Changing a helical minibinder against a Tox-SHH domain

The starting design is a 63-residue minibinder whose two helices lie against a helical face of a Tox-SHH domain-containing protein from Pseudomonadota. Every structure and binding outcome described here comes from computation, not measurement.

Target sequence: MQSHHTIQDAWAKVNVSGYSRGSAPAILLPVSSQHSTVTALRNARRDERLANGQPKWGTSMEDEFRNSYRDLGAAGVSEKCKRKAIKQACKNFVENK

Starting binder sequence: MNEIIDRLLDRHDRILEAVNKILKRLMRRAGPTPRSRRIARNILDNIFDPFISEFFPVVRKLQ

Structure prediction before any mutation:
Amino acid sequence: MQSHHTIQDAWAKVNVSGYSRGSAPAILLPVSSQHSTVTALRNARRDERLANGQPKWGTSMEDEFRNSYRDLGAAGVSEKCKRKAIKQACKNFVENK
Amino acid sequence: MNEIIDRLLDRHDRILEAVNKILKRLMRRAGPTPRSRRIARNILDNIFDPFISEFFPVVRKLQ
């Protein structure tokens, strides 16, 4: 079982004022390959942005949430777990400004 | 403030849950395959996208 940040820690550090990794929304992924799959997808998008001369962490907050939901689905995470993770993250961003 | 956010999240959660139940029933009848799972995931992703477009403008207004 492995802890997984629903929204990328590195992105949030740059883009979210007052962000704290210690209180950041995270879920436990029971299969380590699920975490690795999401990480690979995140890295591929980061590398593409860099190849196109774009900022490494310049993704909009909306797209970070869309990508997170899609990445979890591609990794085989259940719909129930995905919905819970996104709801938690949405609430966290309202409270941790 | 949190009441409005909770209502929005609950509404979209119910929509996604209902659609997912329908898709699971269809996949059980047709046989869950890698292809049918990808199709179902794409449908759910497309339903999820409007939620994000609605959610963040609401959060900004409450600030």
């Amino acid at each position: 079982m492995q802890s997984h940040h629903t929204i990328q820690d590195a992105w949030a550090k740059v883009n979210v004022s007052g962000y704290s990794r210690g209180s950041a929304p995270a879920i436990l992924l029971p299969v380590s390959s699920q975490h690795s799959t999401v990480t690979a997808l995140r890295n591929a998008r980061r590398d593409e942005r860099l190849a196109n001369g774009q900022p490494k962490w310049g993704t909009s907050m909306e797209d970070e949430f869309r990508n997170s939901y899609r990445d979890l689905g591609a990794a085989g995470v259940s719909e129930k777990c995905k919905r819970k993770a996104i709801k938690q993250a949405c609430k966290n961003f309202v409270e941790n400004k | 403030m949190n009441e409005i956010i909770d209502r929005l999240l609950d509404r979209h959660d119910r929509i996604l849950e209902a659609v997912n139940k329908i898709l699971k029933r269809l996949m059980r009848r047709a046989g869950p395959t890698p292809r049918s799972r990808r199709i179902a995931r794409n449908i759910l992703d497309n339903i999820f996208d409007p939620f994000i477009s609605e959610f963040f403008p609401v959060v900004r207004k409450l600030q």

The binder's first helix runs past target Arg83, Lys87 and Lys91, while its second covers Phe65, Arg66, Tyr69 and Arg70. Each new design is made from, and compared with, the best so far, called the baseline.

The first design changes binder Asp10 to Ser and Phe56 to Lys. Asp10, in the first helix, forms a salt bridge with target Lys87; Phe56, in the second, rests against target Met61, Glu62 and Phe65. Predicted affinity is far lower, and no reliable binding arrangement emerges. Losing a charge pair or replacing an aromatic contact with a charge could each be responsible.

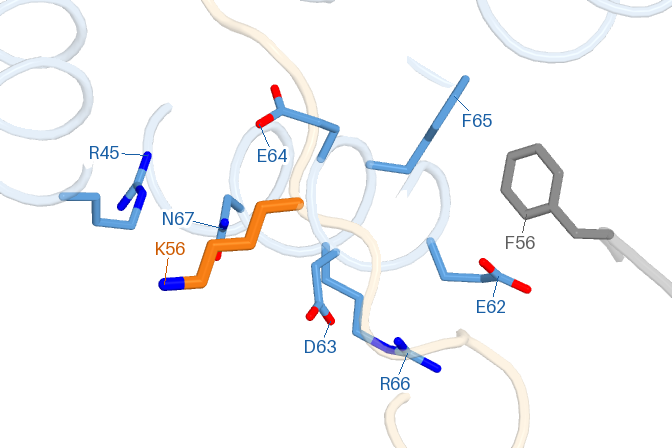
Phe56 to Lys, overlaid on the baseline pose near target Glu62, Phe65 and Arg66, with the old side chain gray, the new one orange and target residues blue. Each close-up shows one of several predicted models, with close polar atoms joined by dashes; the text follows the consensus of the predictions, so the two can differ.

Next comes Pro32 to Asp, in the loop between the binder's helices, where proline makes no lasting target contact. Predicted affinity is higher, and this becomes the baseline. Asp32 also stays clear of the target, but binder Leu16 now reaches target Tyr69, Phe48 and Asp49 engage target Arg66, and Phe51 leaves target Cys90. A more flexible loop may let the helices settle differently.

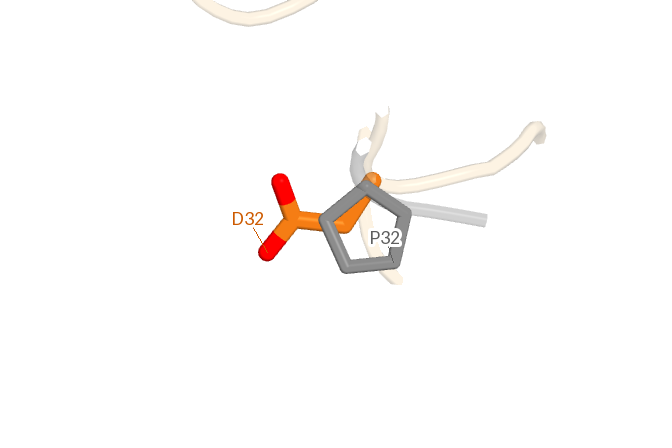
Pro32 to Asp, with no target residue near enough to show.

Binder Asp6, which grazes target Lys91 from the first helix, changes to Gln, together with Leu62 to Glu at the end of the second helix, where there is no regular target contact. The result is a much lower predicted affinity and no dependable placement. Such sparse contacts do not explain the drop, though Leu62 might help hold the binder's own helices together.

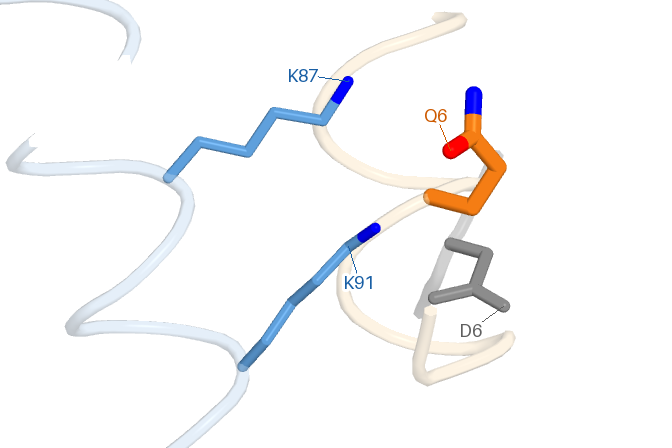
Asp6 to Gln, overlaid on the baseline pose beside target Lys87 and Lys91.

Ile5 to Val shortens a first-helix side chain that leans on target Val94. Predicted affinity is essentially unchanged, so the baseline stays. Val5 no longer reaches the target consistently, while binder Asp45 gains a contact with target Tyr69. The Val94 contact may contribute little, or its loss may be offset.

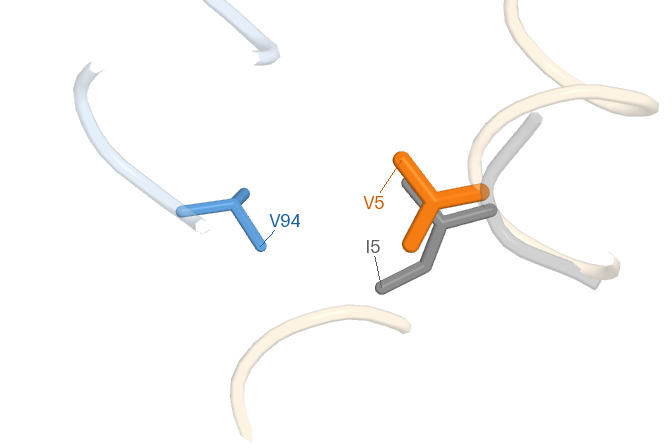
Ile5 to Val beside target Val94.

Late in the second helix, binder Arg60 forms a salt bridge with target Glu62. Changing Arg60 to Tyr gives lower predicted affinity. The tyrosine only brushes target Met61, and the binder also loses the contacts of Phe48 and Asp49 with target Arg66 and a hydrogen bond from Gln63 to the target Val94 backbone. The charge pair probably helps seat this helix.

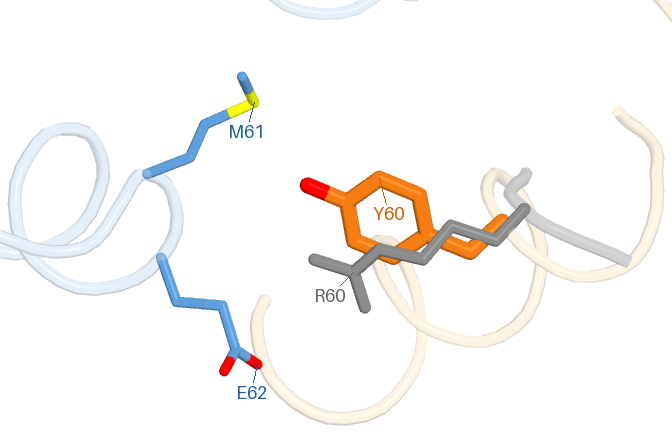
Arg60 to Tyr near target Met61 and Glu62.

The next design combines Ser36 to Ala and Asp45 to Asn in the second helix. Ser36 has no persistent target contact, and Asp45 lies against target Arg70. Predicted affinity rises, and both changes join the baseline. Ala36 remains off the interface and Asn45 still meets Arg70, so the contacts offer no explanation. Alanine's preference for helices may help, but neither change is tested alone.

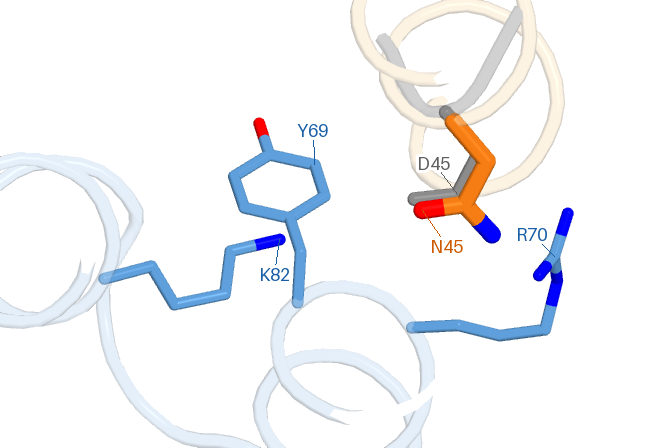
Asp45 to Asn among target Tyr69, Arg70 and Lys82.

Leu44 to Ile and Phe48 to Tyr alter the middle of the second helix, where Leu44 touches target Glu79 and Phe48 nestles among target Arg66, Tyr69 and Ile86. Here predicted affinity falls sharply, and the binder's position becomes uncertain. Isoleucine branches close to the backbone and suits helices less well, while tyrosine adds a hydroxyl that may lack a partner. Either could be costly.

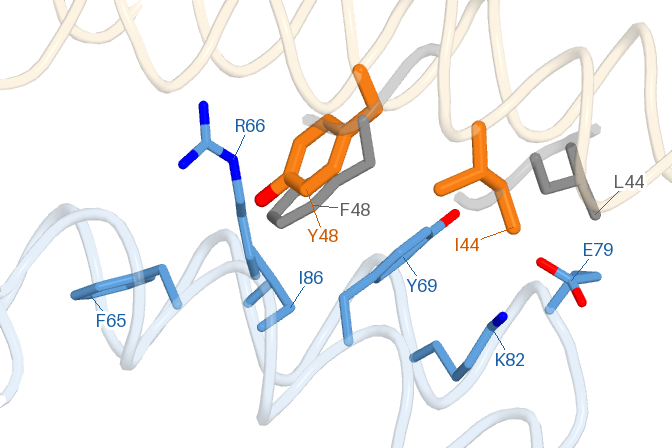
Leu44 to Ile and Phe48 to Tyr, with target Phe65, Tyr69, Glu79 and Ile86.

Phe48 to Tyr is then paired with Phe55 to Tyr. Phe48 has the same neighbors as before, and Phe55, two turns along, covers target Cys90 and Val94. Predicted affinity is far lower, with no trustworthy complex. Burying hydroxyls against largely nonpolar surfaces is a plausible cause. Suspicion falls on Tyr48, which this design shares with the previous one, although it is never isolated.

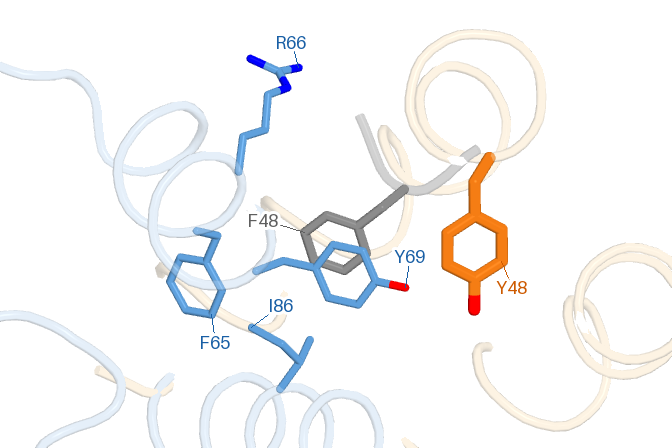
Phe48 to Tyr, overlaid on the baseline pose among target Phe65, Arg66, Tyr69 and Ile86.

Another design changes Asn20 to Gln in the first helix and Gln63 to Glu at the binder's tail. Asn20 sits against target Glu79, and Gln63 lightly touches target Val94. The pair has lower predicted affinity. Gln20 keeps the Glu79 contact, while Glu63 just reaches target Lys97. Glutamate's side chain cannot donate a hydrogen bond as glutamine's can, which may matter, but the cause is unclear.

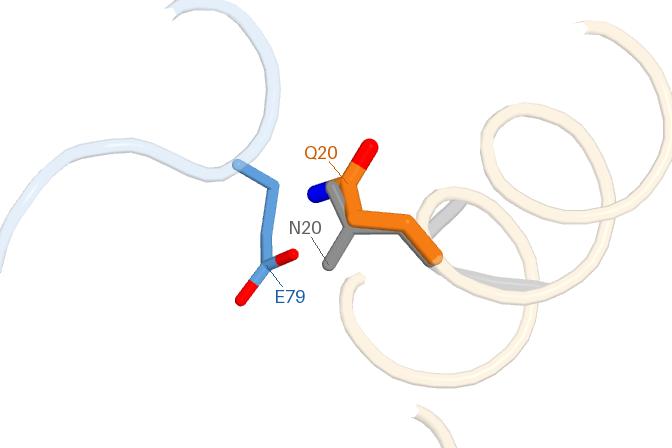
Asn20 to Gln beside target Glu79.

Phe48 to Trp and Asp49 to Glu enlarge neighboring binder residues. Phe48 contacts target Arg66, Tyr69 and Ile86; Asp49 lies against target Arg66, with a hydrogen bond involving the backbone, and forms a salt bridge with target Arg70. Predicted affinity is lower. Glu49 preserves these interactions. Trp48 keeps Tyr69 and Ile86 but trades Arg66 for target Phe65, hydrogen bonding to its backbone. That bond may help the site accommodate a polar ring, though one or both larger side chains apparently fit less well.

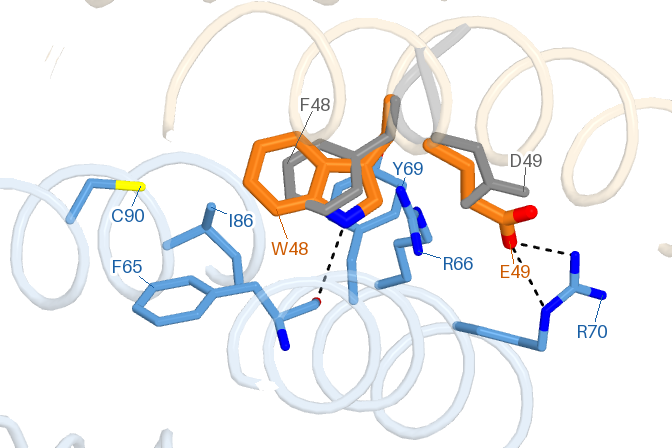
Phe48 to Trp and Asp49 to Glu among target Phe65, Arg66, Tyr69, Arg70 and Ile86.

Binder Ile52, in the second helix, fits against target Glu62, Phe65 and Arg66. With Ile52 to Glu, predicted affinity drops steeply and no convincing complex forms. The change probably buries a negative charge beside an aromatic ring and another glutamate, a cost that the nearby arginine does not repay.

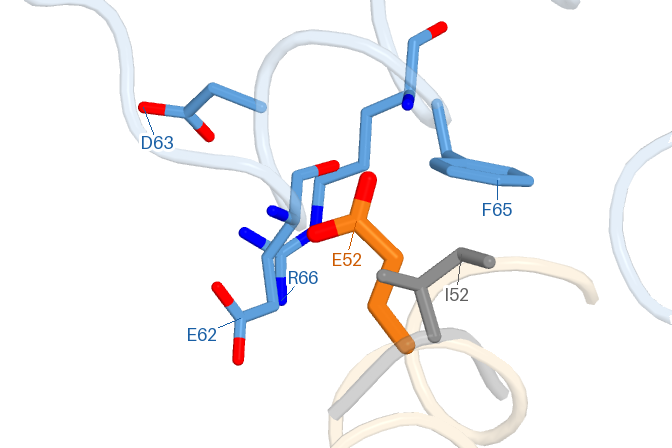
Ile52 to Glu, overlaid on the baseline pose near target Glu62, Phe65 and Arg66.

Asp13 to His accompanies Phe55 to Tyr in the next design. Asp13, midway along the first helix, forms a salt bridge with target Arg83, and Phe55 contacts target Cys90 and Val94. Predicted affinity is much lower, and the binder cannot be placed reliably. Histidine removes the negative charge and tyrosine again adds a hydroxyl at a nonpolar patch; their effects cannot be separated.

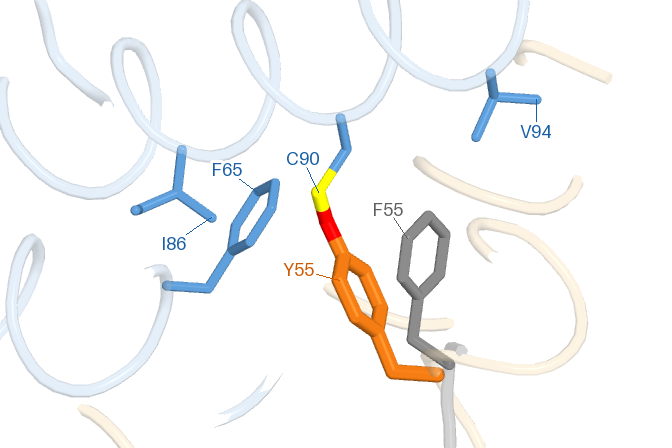
Phe55 to Tyr among target Phe65, Ile86, Cys90 and Val94.

Asp49 to Leu replaces the second-helix residue that engages target Arg66 and pairs with target Arg70. A far lower predicted affinity follows, without a well-defined complex. Leucine offers the arginines no countercharge. Since the earlier Glu49 design retained both the salt bridge and a defined pose, an acidic group seems important here.

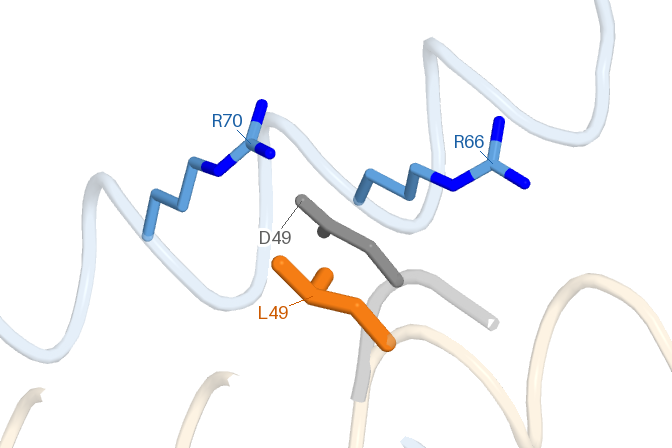
Asp49 to Leu beside target Arg66 and Arg70.

At the binder's amino terminus, Met1 lies across target Lys91, Val94 and Glu95. Met1 to Phe lowers predicted affinity. Phenylalanine touches the same residues, so the contacts do not reveal why; flexible methionine may simply follow this surface better than a rigid ring.

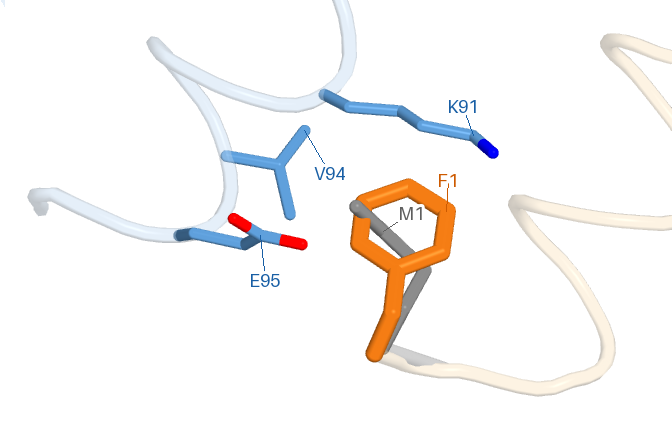
Met1 to Phe near target Lys91, Val94 and Glu95.

Asp6 to Gln returns, now with Asp10 to Glu. In the first helix, Asp6 skims target Lys91 and Asp10 pairs with target Lys87. Predicted affinity is higher, making this the new baseline. Gln6 has no lasting target contact, but Glu10 forms salt bridges with both lysines, and binder Asp13 gains one with Lys87. Glutamate's longer reach is a likely reason, although Gln6 may contribute. Its acceptance here also points toward Leu62 to Glu as the problem in the earlier pairing.

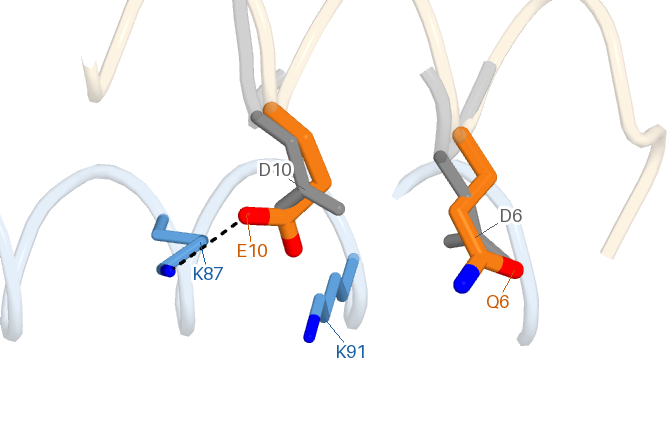
Asp6 to Gln and Asp10 to Glu beside target Lys87 and Lys91.

Binder Asp13 now bridges target Arg83 and Lys87. Changing Asp13 to Tyr yields much lower predicted affinity and no credible docking position. A bulky neutral ring cannot replace those charge pairs. Together with the His13 design, this suggests that the site needs an acid.

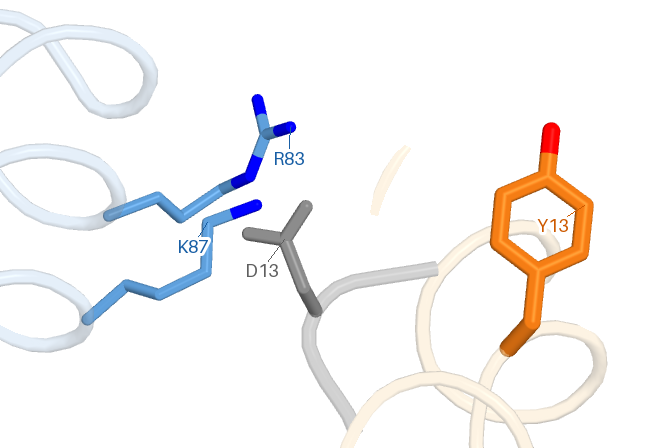
Asp13 to Tyr, overlaid on the baseline pose beside target Arg83 and Lys87.

One turn along, Glu17 to Ala trims a binder side chain that rests on target Arg83. Predicted affinity stays about the same, and the baseline is kept. Alanine makes only glancing contact with the arginine. Glu17 probably matters little because Asp13 already supplies the charge partner.

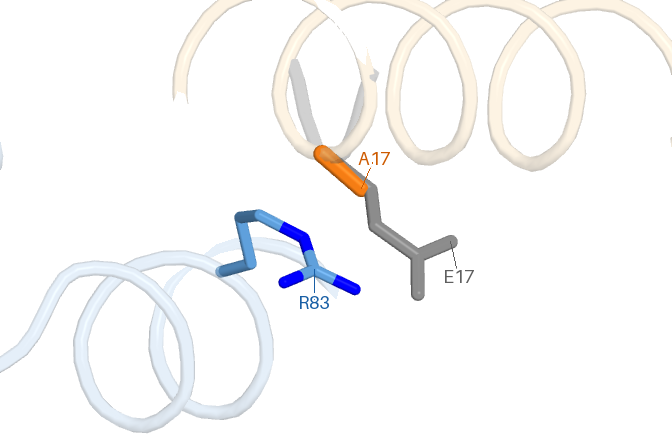
Glu17 to Ala beside target Arg83.

Asn46 to Pro changes a position within the binder's second helix that has no consistent target contact. Predicted affinity is far lower, and the complex is poorly defined. Proline lacks the backbone hydrogen needed for helical hydrogen bonding, so it probably distorts the helix carrying Phe48, Asp49 and Ile52.

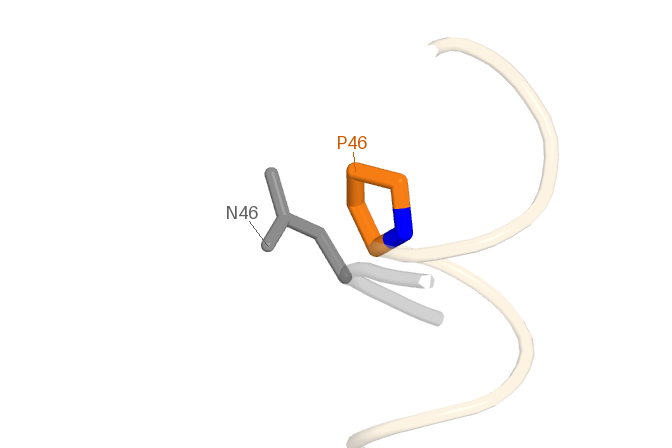
Asn46 to Pro, with no target residue near enough to show.

Ile5 to Leu, at the first-helix contact with target Val94, is combined with Asn46 to Pro, which lies off the interface. Predicted affinity again falls steeply, with no reliable pose. Proline alone produces a similar result, so this design says little about leucine at position 5.

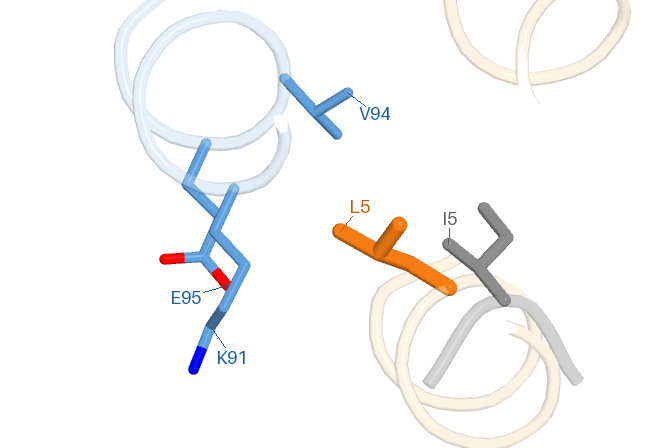
Ile5 to Leu near target Lys91, Val94 and Glu95.

The best design overall carries Asp6 to Gln, Asp10 to Glu, Pro32 to Asp, Ser36 to Ala and Asp45 to Asn. Its predicted affinity is far higher than that of the start, and its interface is modelled with confidence.

Final binder sequence: MNEIIQRLLERHDRILEAVNKILKRLMRRAGDTPRARRIARNILNNIFDPFISEFFPVVRKLQ

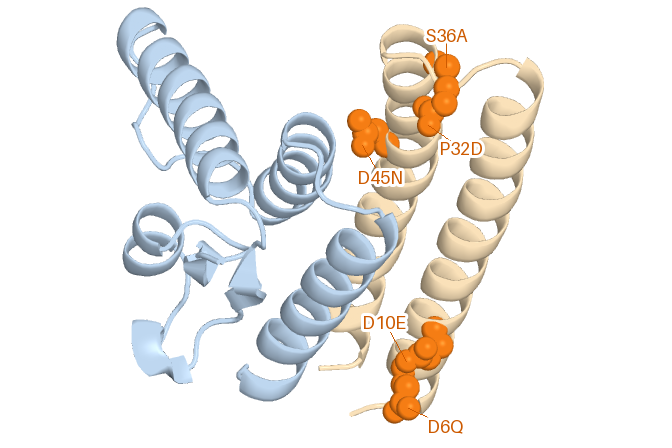
The final complex, with the target pale blue, the binder pale orange and side chains that differ from the start as orange spheres.

Against this target, the predictions favor a nonpolar core bordered by matched charges. Binder Phe48, Ile52, Phe55 and Phe56 cover the surface formed by target Met61, Phe65, Tyr69, Ile86, Cys90 and Val94, supported by Leu9 and Leu16 from the first helix. Around them, the favored pairings are binder Glu10 with target Lys87 and Lys91, Asp13 with Arg83 and Lys87, Asp49 with Arg70, and Arg60 with Glu62. Methionine is preferred to phenylalanine at binder position 1, while positions 5 and 17 tolerate smaller side chains, and the connecting loop does better with Asp32 than with proline.

The predictions argue against charge at binder position 52, against removing the acids at 13 or 49, and against proline within the second helix. Replacing the core phenylalanines with larger or more polar residues also looks unfavorable, though that evidence comes only from paired changes.